Nanobody design against a ribonuclease P protein

The target is the protein component of ribonuclease P, the enzyme that trims precursor tRNAs, from Alphaproteobacteria. The site spans several strands and the neighbouring helices and loops, and mixes hydrophobic side chains with lysines and arginines.

Target sequence: MRRRADFLALRQAQGCSTKSFLAVKRPRNDDDSTIRFGFTVTKKIGKAVRRNRIRRRLREAARAVGPGHGEPGCDYVLIARAAAADRGWSALLDDLRRALLSLARNPK

Starting nanobody (VHH): QVQLQESGGGLVQPGGSLRLSCAASGFNIDEALVSWVRQAPGEGREWVSSIVSEVGLTFYAKSVKGRFTIARDNVKNTLYLLMDSLKSDDTAVYYCAKTGEGGPGDGPSWGQGTQVTVSS

Co-folded model of the target and the binder:
């Protein structure tokens, strides 16, 4: 009982912060097993050229990492931080892998 | 260093209202996912509500949706939980929490909690 309640709390804590972004998981509760990513880059991060760079980098990271690490039937929103523009590519992919694993983790 | 301090709990009758506060320091609540979590006696922790205020996203557990409202005051760096239509099942210690940023030992940060008791 305690372990089940802790498991439910962990599933319902739907965010994981990294240096590059905050990842938020939203299960869709539909019959579609597709994994979807959305990207939010607010104007306070910088000018349009920089925001477009960040969005592109996050989209490319999601294409690389999502199929192997995303949870079927879930939407993910990546809310960018300024560091995403200049984060090393391997580090950005690693940030996303860890975030997706953290959001999918089932306590044992 | 990250610090969270909850207040505003107390004893209320069923149907009553309370506003909880969580004063944050060591980080900007506008840039984080911050949450309310509760723990009833003898139970595990139950997620209640979250906010990502930078992008205007709020989330509520089904058990509290329509009754509770999460809000913040960025000037005071303070998170709020406005609780209406309280029921005995809402009796718990309420904590605010911030997700970690992924370093060693950088798990979620929790406050000390504030007791809410809904008397029958």

Numbering is sequential along each chain and follows no antibody scheme. All structures, and every verdict on whether a change helps binding, are computed rather than measured.

At the start, the binder's CDR2 rests Val52 on target Leu22 and Ile79, Val55 on Thr40 and Ile79, and Phe59 on Arg26, while its Glu54 forms a salt bridge with target Lys44. In CDR1, Glu31 has a backbone hydrogen bond to target Arg81, and Leu33 lies against target Leu22 and Val24. Framework Trp47 meets target Gln12, and CDR3 Thr99 meets target Gly15. Each round starts from the baseline, the best design so far.

Round 1 examines Glu54→Asp in CDR2, and the result is a predicted loss of binding relative to the baseline. Aspartate keeps the charge but is one methylene shorter, so it may reach target Lys44 less easily. The variant cannot be placed reliably on the target, which leaves that explanation tentative. Glu54 stays.

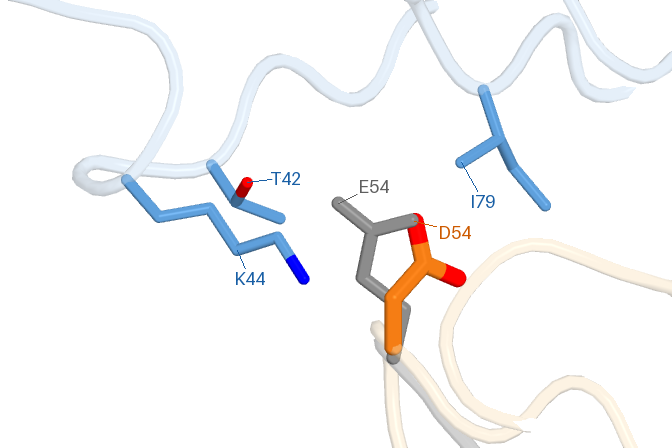
Glu54→Asp laid onto the earlier design's pose near target Thr42, Lys44 and Ile79, with the old side chain gray, the new one orange and target residues blue. These views use one predicted model apiece and draw its polar contacts as dashes; the text follows the consensus of the predictions, so the two can differ.

Round 2 pairs Val55→Leu in CDR2 with Gly100→Glu in CDR3, and the predicted binding outlook is negative. Val55 sits against target Thr40 and Ile79, and Gly100 grazes target Ser17, but the variant yields no trustworthy binding arrangement. Either larger side chain could crowd the interface, and neither is kept.

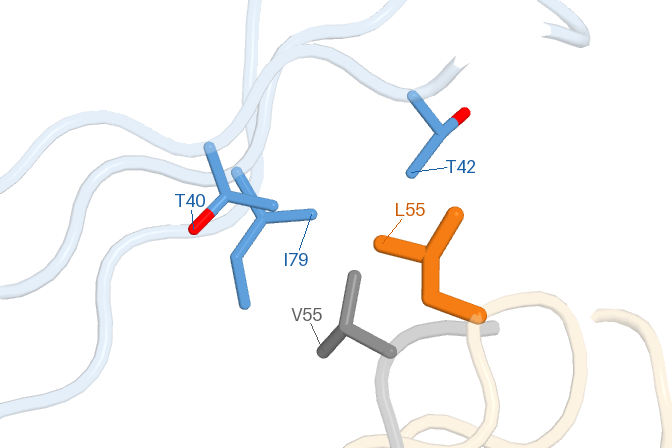
Val55→Leu beside target Thr40, Thr42 and Ile79.

After round 3's Glu54→Leu in CDR2 and Asp106→Glu in CDR3, the binder is expected to hold the target more tightly than the baseline does. Position 54 trades its salt bridge to target Lys44 for packing against Thr42 and Ile79. The binder shifts: its Glu31 now pairs with Lys44, its Leu33 reaches Gly15, and its Val52 exchanges Ile79 for Val24. Position 106 has no lasting contact either way, so leucine on a nonpolar patch is the likelier cause, though it is not tested alone. Both changes enter the baseline.

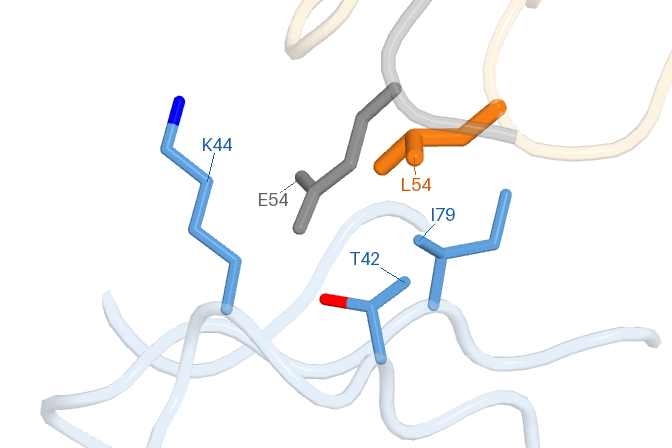
Glu54→Leu beside target Thr42, Lys44 and Ile79.

In round 4, the computed effect of Ser35→Ala in CDR1 and Ala97→Thr in CDR3 is neutral. Position 35 loses its faint touch on target Leu10 and Ala13, threonine lies against Leu10 as alanine does, and binder Leu33 picks up Ala13. These small differences may cancel, and the baseline stands.

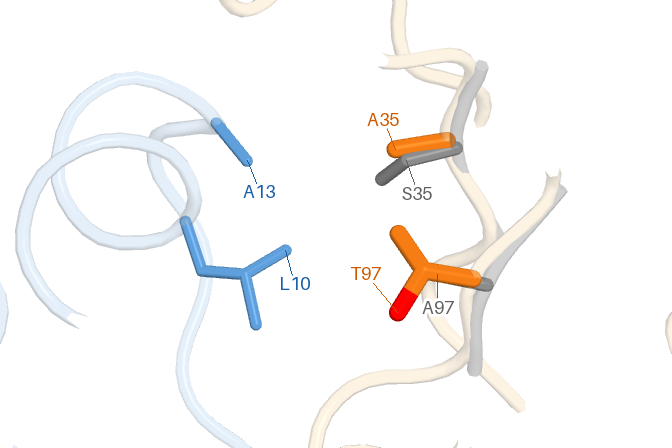
Ala97→Thr and Ser35→Ala with target Leu10 and Ala13.

Round 5 tests Gly105→Leu in CDR3, and modelled binding is on a par with the baseline. Neither residue keeps a contact with the target, so the added hydrophobic surface apparently has nothing to bury against. Gly105 remains.

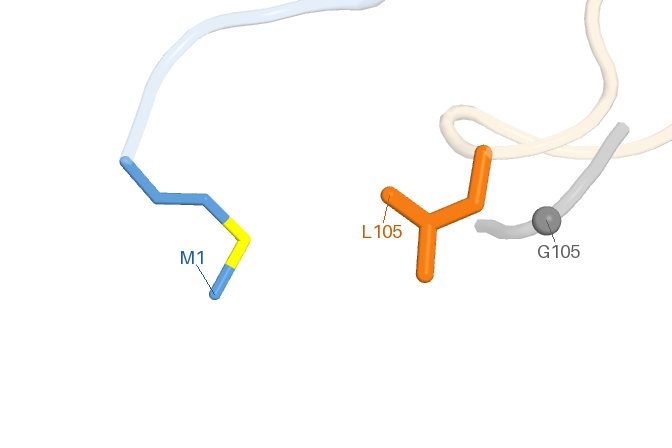
Gly105→Leu with target Met1.

For round 6, Pro108→Ile in CDR3, the predicted outlook is neutral. Proline touches target Phe7 and Leu10, whereas isoleucine touches Asp6 and Leu10, and binder Pro104 gains contacts with target Phe7 and Ser102. The packing seems to be redistributed without improving, and the change is left out.

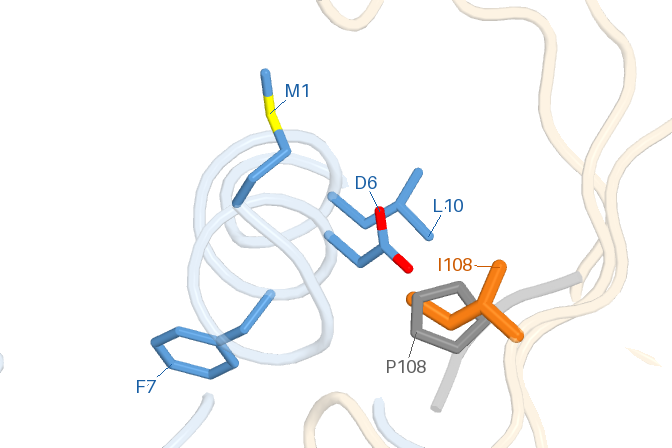
Pro108→Ile with target Met1, Asp6, Phe7 and Leu10.

With Gly102→Val in CDR3 in round 7, the binder is predicted to grip more tightly than the baseline. Glycine only brushes target Ser17. Valine settles against target Cys16 and Arg98 and forms a backbone-to-backbone hydrogen bond with Ser17. Its branched side chain favors an extended backbone, which plausibly helps the loop pair with the target strand. Binder Glu101 also gains packing against target Thr18 and Lys19 and a salt bridge to the latter, while binder Leu33 leaves Leu22. Val102 is carried forward.

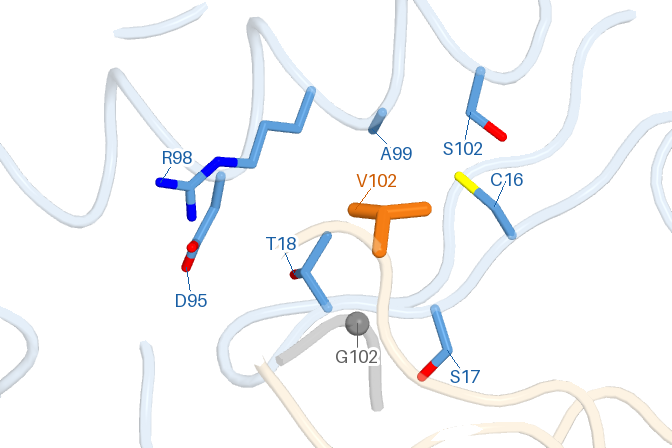
Gly102→Val among target residues including Cys16, Ser17, Thr18 and Arg98.

Round 8 makes Thr99→Asn and Glu101→Asp in CDR3, and the computed effect on binding is positive. Where Thr99 skims target Leu10, Cys16 and Ser17, Asn99 rests on Leu10 and hydrogen bonds to its backbone. Asp101 keeps the packing with target Ser17 and Thr18, adds a hydrogen bond to Ser17, and gives up Lys19 for a salt bridge with Arg81. Binder Leu33 gains target Cys16 and binder Pro104 gains Arg98, although framework Arg45 nears the similarly charged target Arg2. Better-placed polar groups probably explain the gain, but neither change can be credited alone. Both join the baseline.

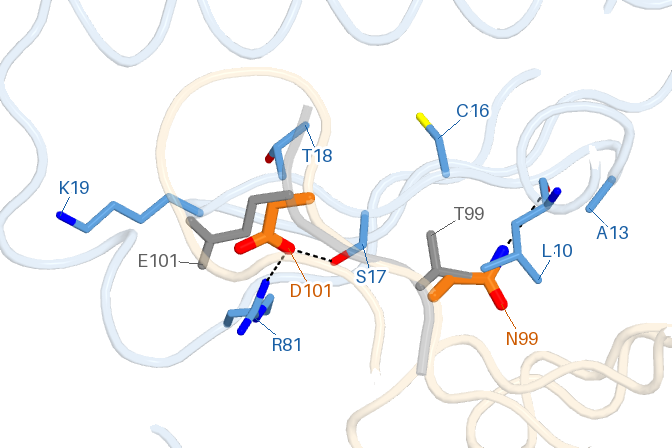
Glu101→Asp and Thr99→Asn with target residues including Leu10, Ser17, Lys19 and Arg81.

Round 9 examines Gly100→Ala with Gly103→Asp in CDR3, and the result is a large predicted loss against the baseline. The glycines make only glancing contact, with target Ser17 and Arg98 respectively. Ala100 adds a backbone hydrogen bond to Ser17, and Asp103 forms salt bridges with target Lys19 and Arg98. However, Asp103 also approaches target Asp95, while binder Pro104 loses Arg98 and binder Phe59 loses Gln14. Charge repulsion and loop strain may outweigh the new bonds. Both glycines stay.

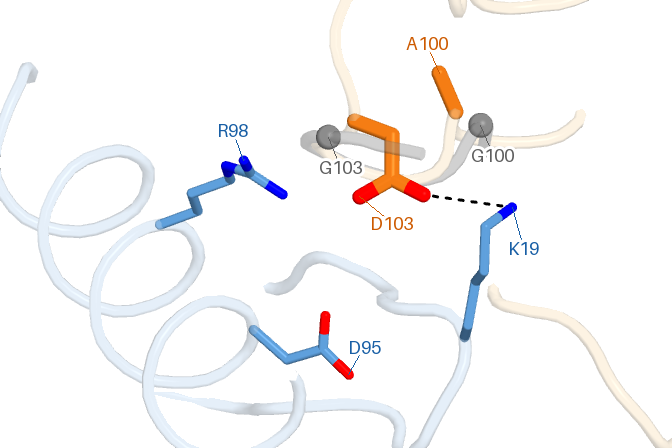
Gly103→Asp and Gly100→Ala with target Lys19, Asp95 and Arg98.

Round 10 takes Gly100→Ala alone, and the modelled outlook is negative. Alanine grazes target Ser17 just as glycine does. Elsewhere, binder Glu31, Val52 and Val102 gain contacts, but binder Leu57 and Phe59 come away from target Val24 and Gln14. The loop may need glycine's backbone freedom to seat the rest of the binder. The change is dropped.

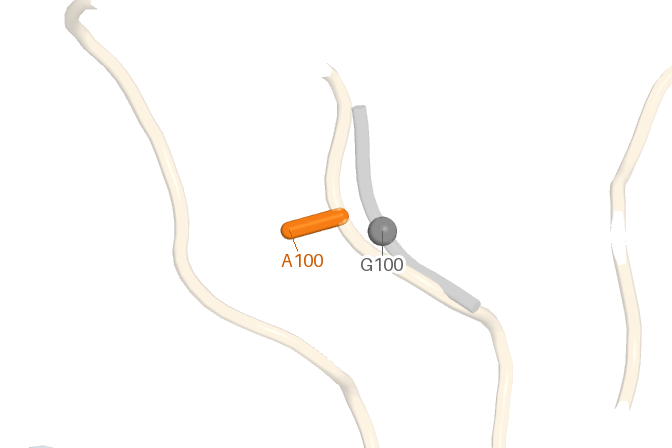
Gly100→Ala, with no target residue near enough to draw.

After Glu31→Trp in CDR1 in round 11, the binder is expected to hold on about as tightly as the baseline. By now Glu31 only skims target Leu22 and Lys44. Tryptophan lies against target Lys44, Ile45 and Arg81, with a backbone hydrogen bond to Arg81. The contacts do not explain why this brings no gain, and Glu31 remains.

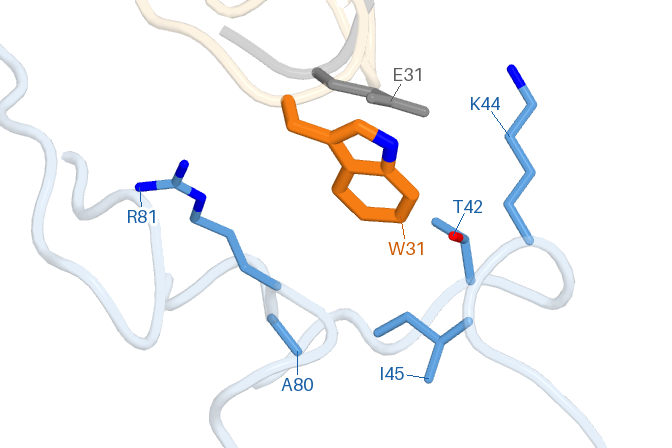
Glu31→Trp near target Lys44, Ile45 and Arg81.

In round 12, the predicted effect of Gly56→Asp in CDR2 with Gly100→Ala in CDR3 is negative. Position 56 has no stable target contact before or after. Ala100 adds a faint touch on target Phe7 to the one on Ser17, and binder Asp101 gains a salt bridge with target Lys19. Since Ala100 is unfavorable alone, it could account for the loss. Neither change is kept.

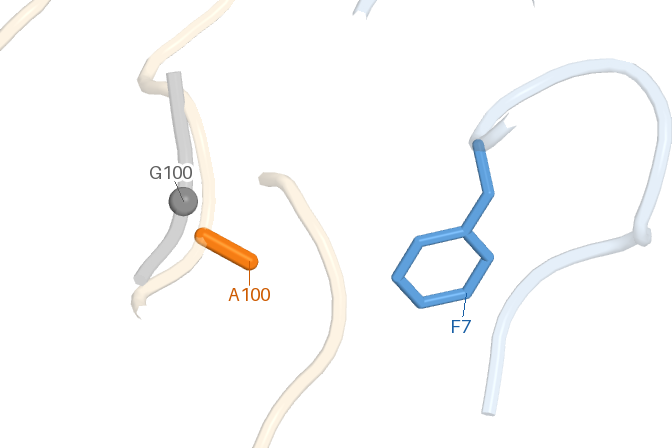
Gly100→Ala with target Phe7.

Round 13 tests Ser35→Phe in CDR1 and Pro104→Asn in CDR3, and computed binding falls far below the baseline. Phenylalanine presses on target Leu10, which serine only brushes, while Asn104 loses proline's contact with target Arg98. Binder Arg45 and Asn99 gain hydrogen bonds, but Arg45 loses its salt bridge to target Asp6, and binder Leu33 leaves Cys16. Crowding by the ring, a slacker loop, or both could be responsible. The baseline stands.

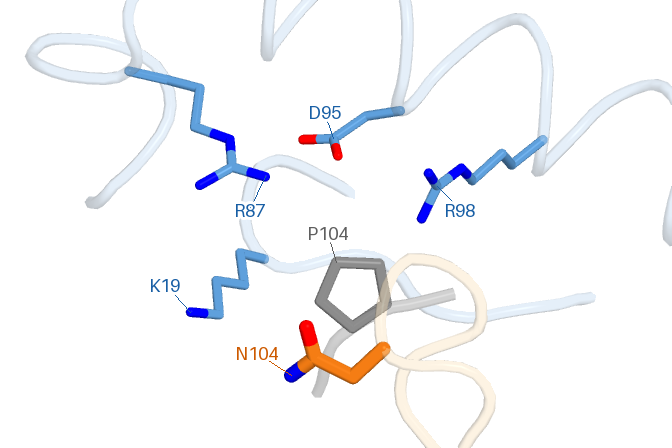
Pro104→Asn with target Lys19, Arg87, Asp95 and Arg98.

For round 14, Gly103→Asp alone, the predicted outlook is negative. Glycine lightly touches target Arg98, and aspartate here only grazes Lys19 and Arg98, without the salt bridges of round 9. Binder Leu57 and Phe59 lose target Val24 and Gln14, as in round 10, suggesting that disturbing this loop also unseats CDR2. Gly103 stays.

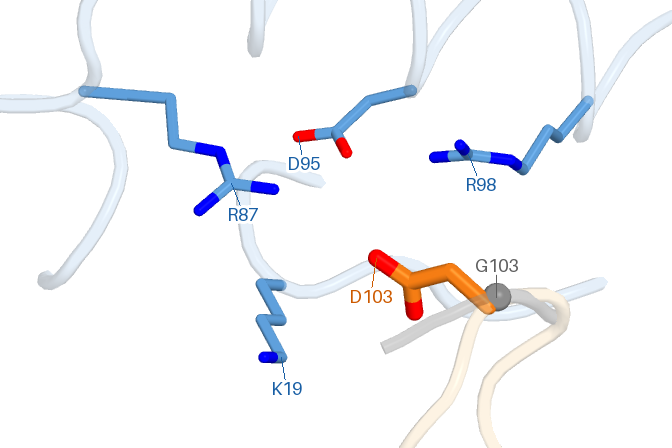
Gly103→Asp with target Lys19, Arg87, Asp95 and Arg98.

After Ser53→Pro in CDR2 and Gly100→Ala in CDR3 in round 15, the binder is modelled as holding far more loosely than the baseline. Proline reaches target Leu22 where serine has no regular partner, and position 100 still skims Ser17. Binder Val102 gains target Thr18, but binder Leu57 loses Val24 and binder Pro104 loses Arg98. The drop exceeds that of Ala100 alone, so proline probably adds a cost, perhaps by constraining CDR2. Both are discarded.

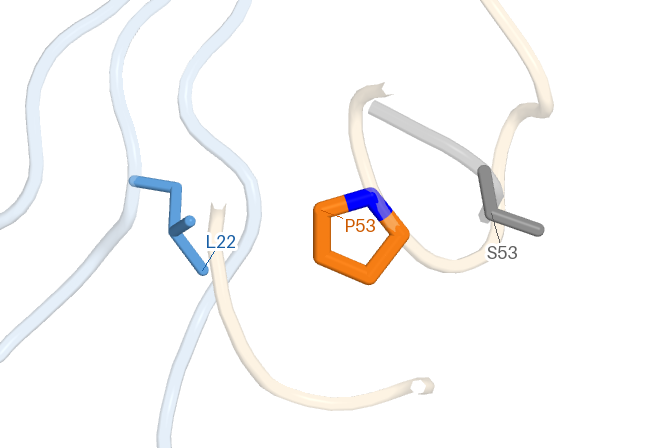
Ser53→Pro beside target Leu22.

Round 16 combines Asn28→Asp and Glu31→Trp in CDR1, and the computed effect is neutral. Position 28 loses its slight contact with target Lys44, and the new charge forms no salt bridge. Tryptophan again replaces glutamate's light contacts with packing against target Lys44, Ile45 and Arg81, without evident benefit. The baseline is unchanged.

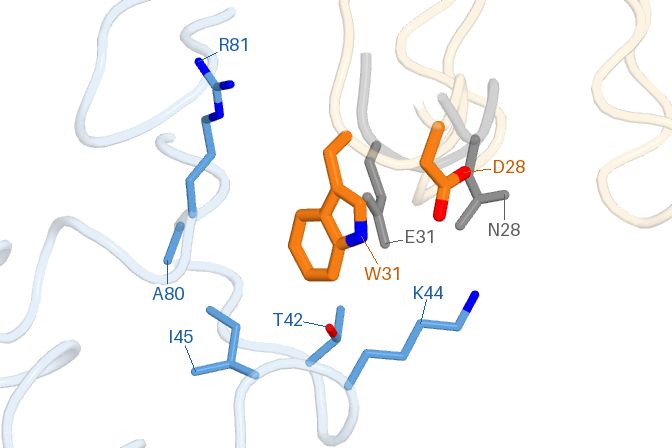
Glu31→Trp and Asn28→Asp near target Lys44, Ile45 and Arg81.

The best design overall comes from round 8 and carries Glu54→Leu, Thr99→Asn, Glu101→Asp, Gly102→Val and Asp106→Glu. It is predicted to bind far better than the start, with moderate confidence in the modelled interface.

Final sequence: QVQLQESGGGLVQPGGSLRLSCAASGFNIDEALVSWVRQAPGEGREWVSSIVSLVGLTFYAKSVKGRFTIARDNVKNTLYLLMDSLKSDDTAVYYCAKNGDVGPGEGPSWGQGTQVTVSS

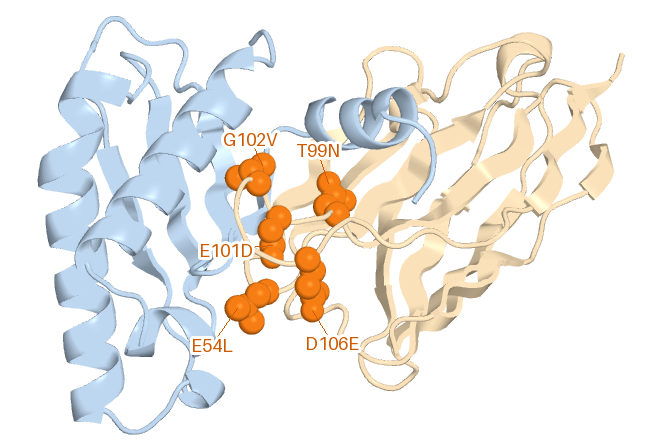
The whole final complex, with the target pale blue, the binder pale orange and side chains that differ from the start as orange spheres.

Against this target, the predictions favor a CDR3 that lies along the strand around target Ser17. That means valine at binder position 102 against Cys16 and Arg98, together with a short acid at 101 for Ser17 and Arg81 and an amide at 99 for the Leu10 backbone. In CDR2 they favor aliphatic side chains, with Leu54 on target Thr42, Val55 on Thr40 and Ile79, and Val52 and Leu57 joining Phe59 around Val24. Binder Ala97, Pro108 and Trp110 cover target Leu10, and binder Leu33, Arg45, Trp47 and Pro104 complete the interface.

The predictions argue against replacing binder Gly100 or Gly103, against aspartate at 54, and against the combinations containing Leu55, Pro53, or Phe35 with Asn104. Extra bulk at binder positions 31, 105 and 108 brings no computed gain. Even new salt bridges to the target's basic residues can accompany weaker predicted binding, so an added contact is best weighed against what the rest of the interface gives up.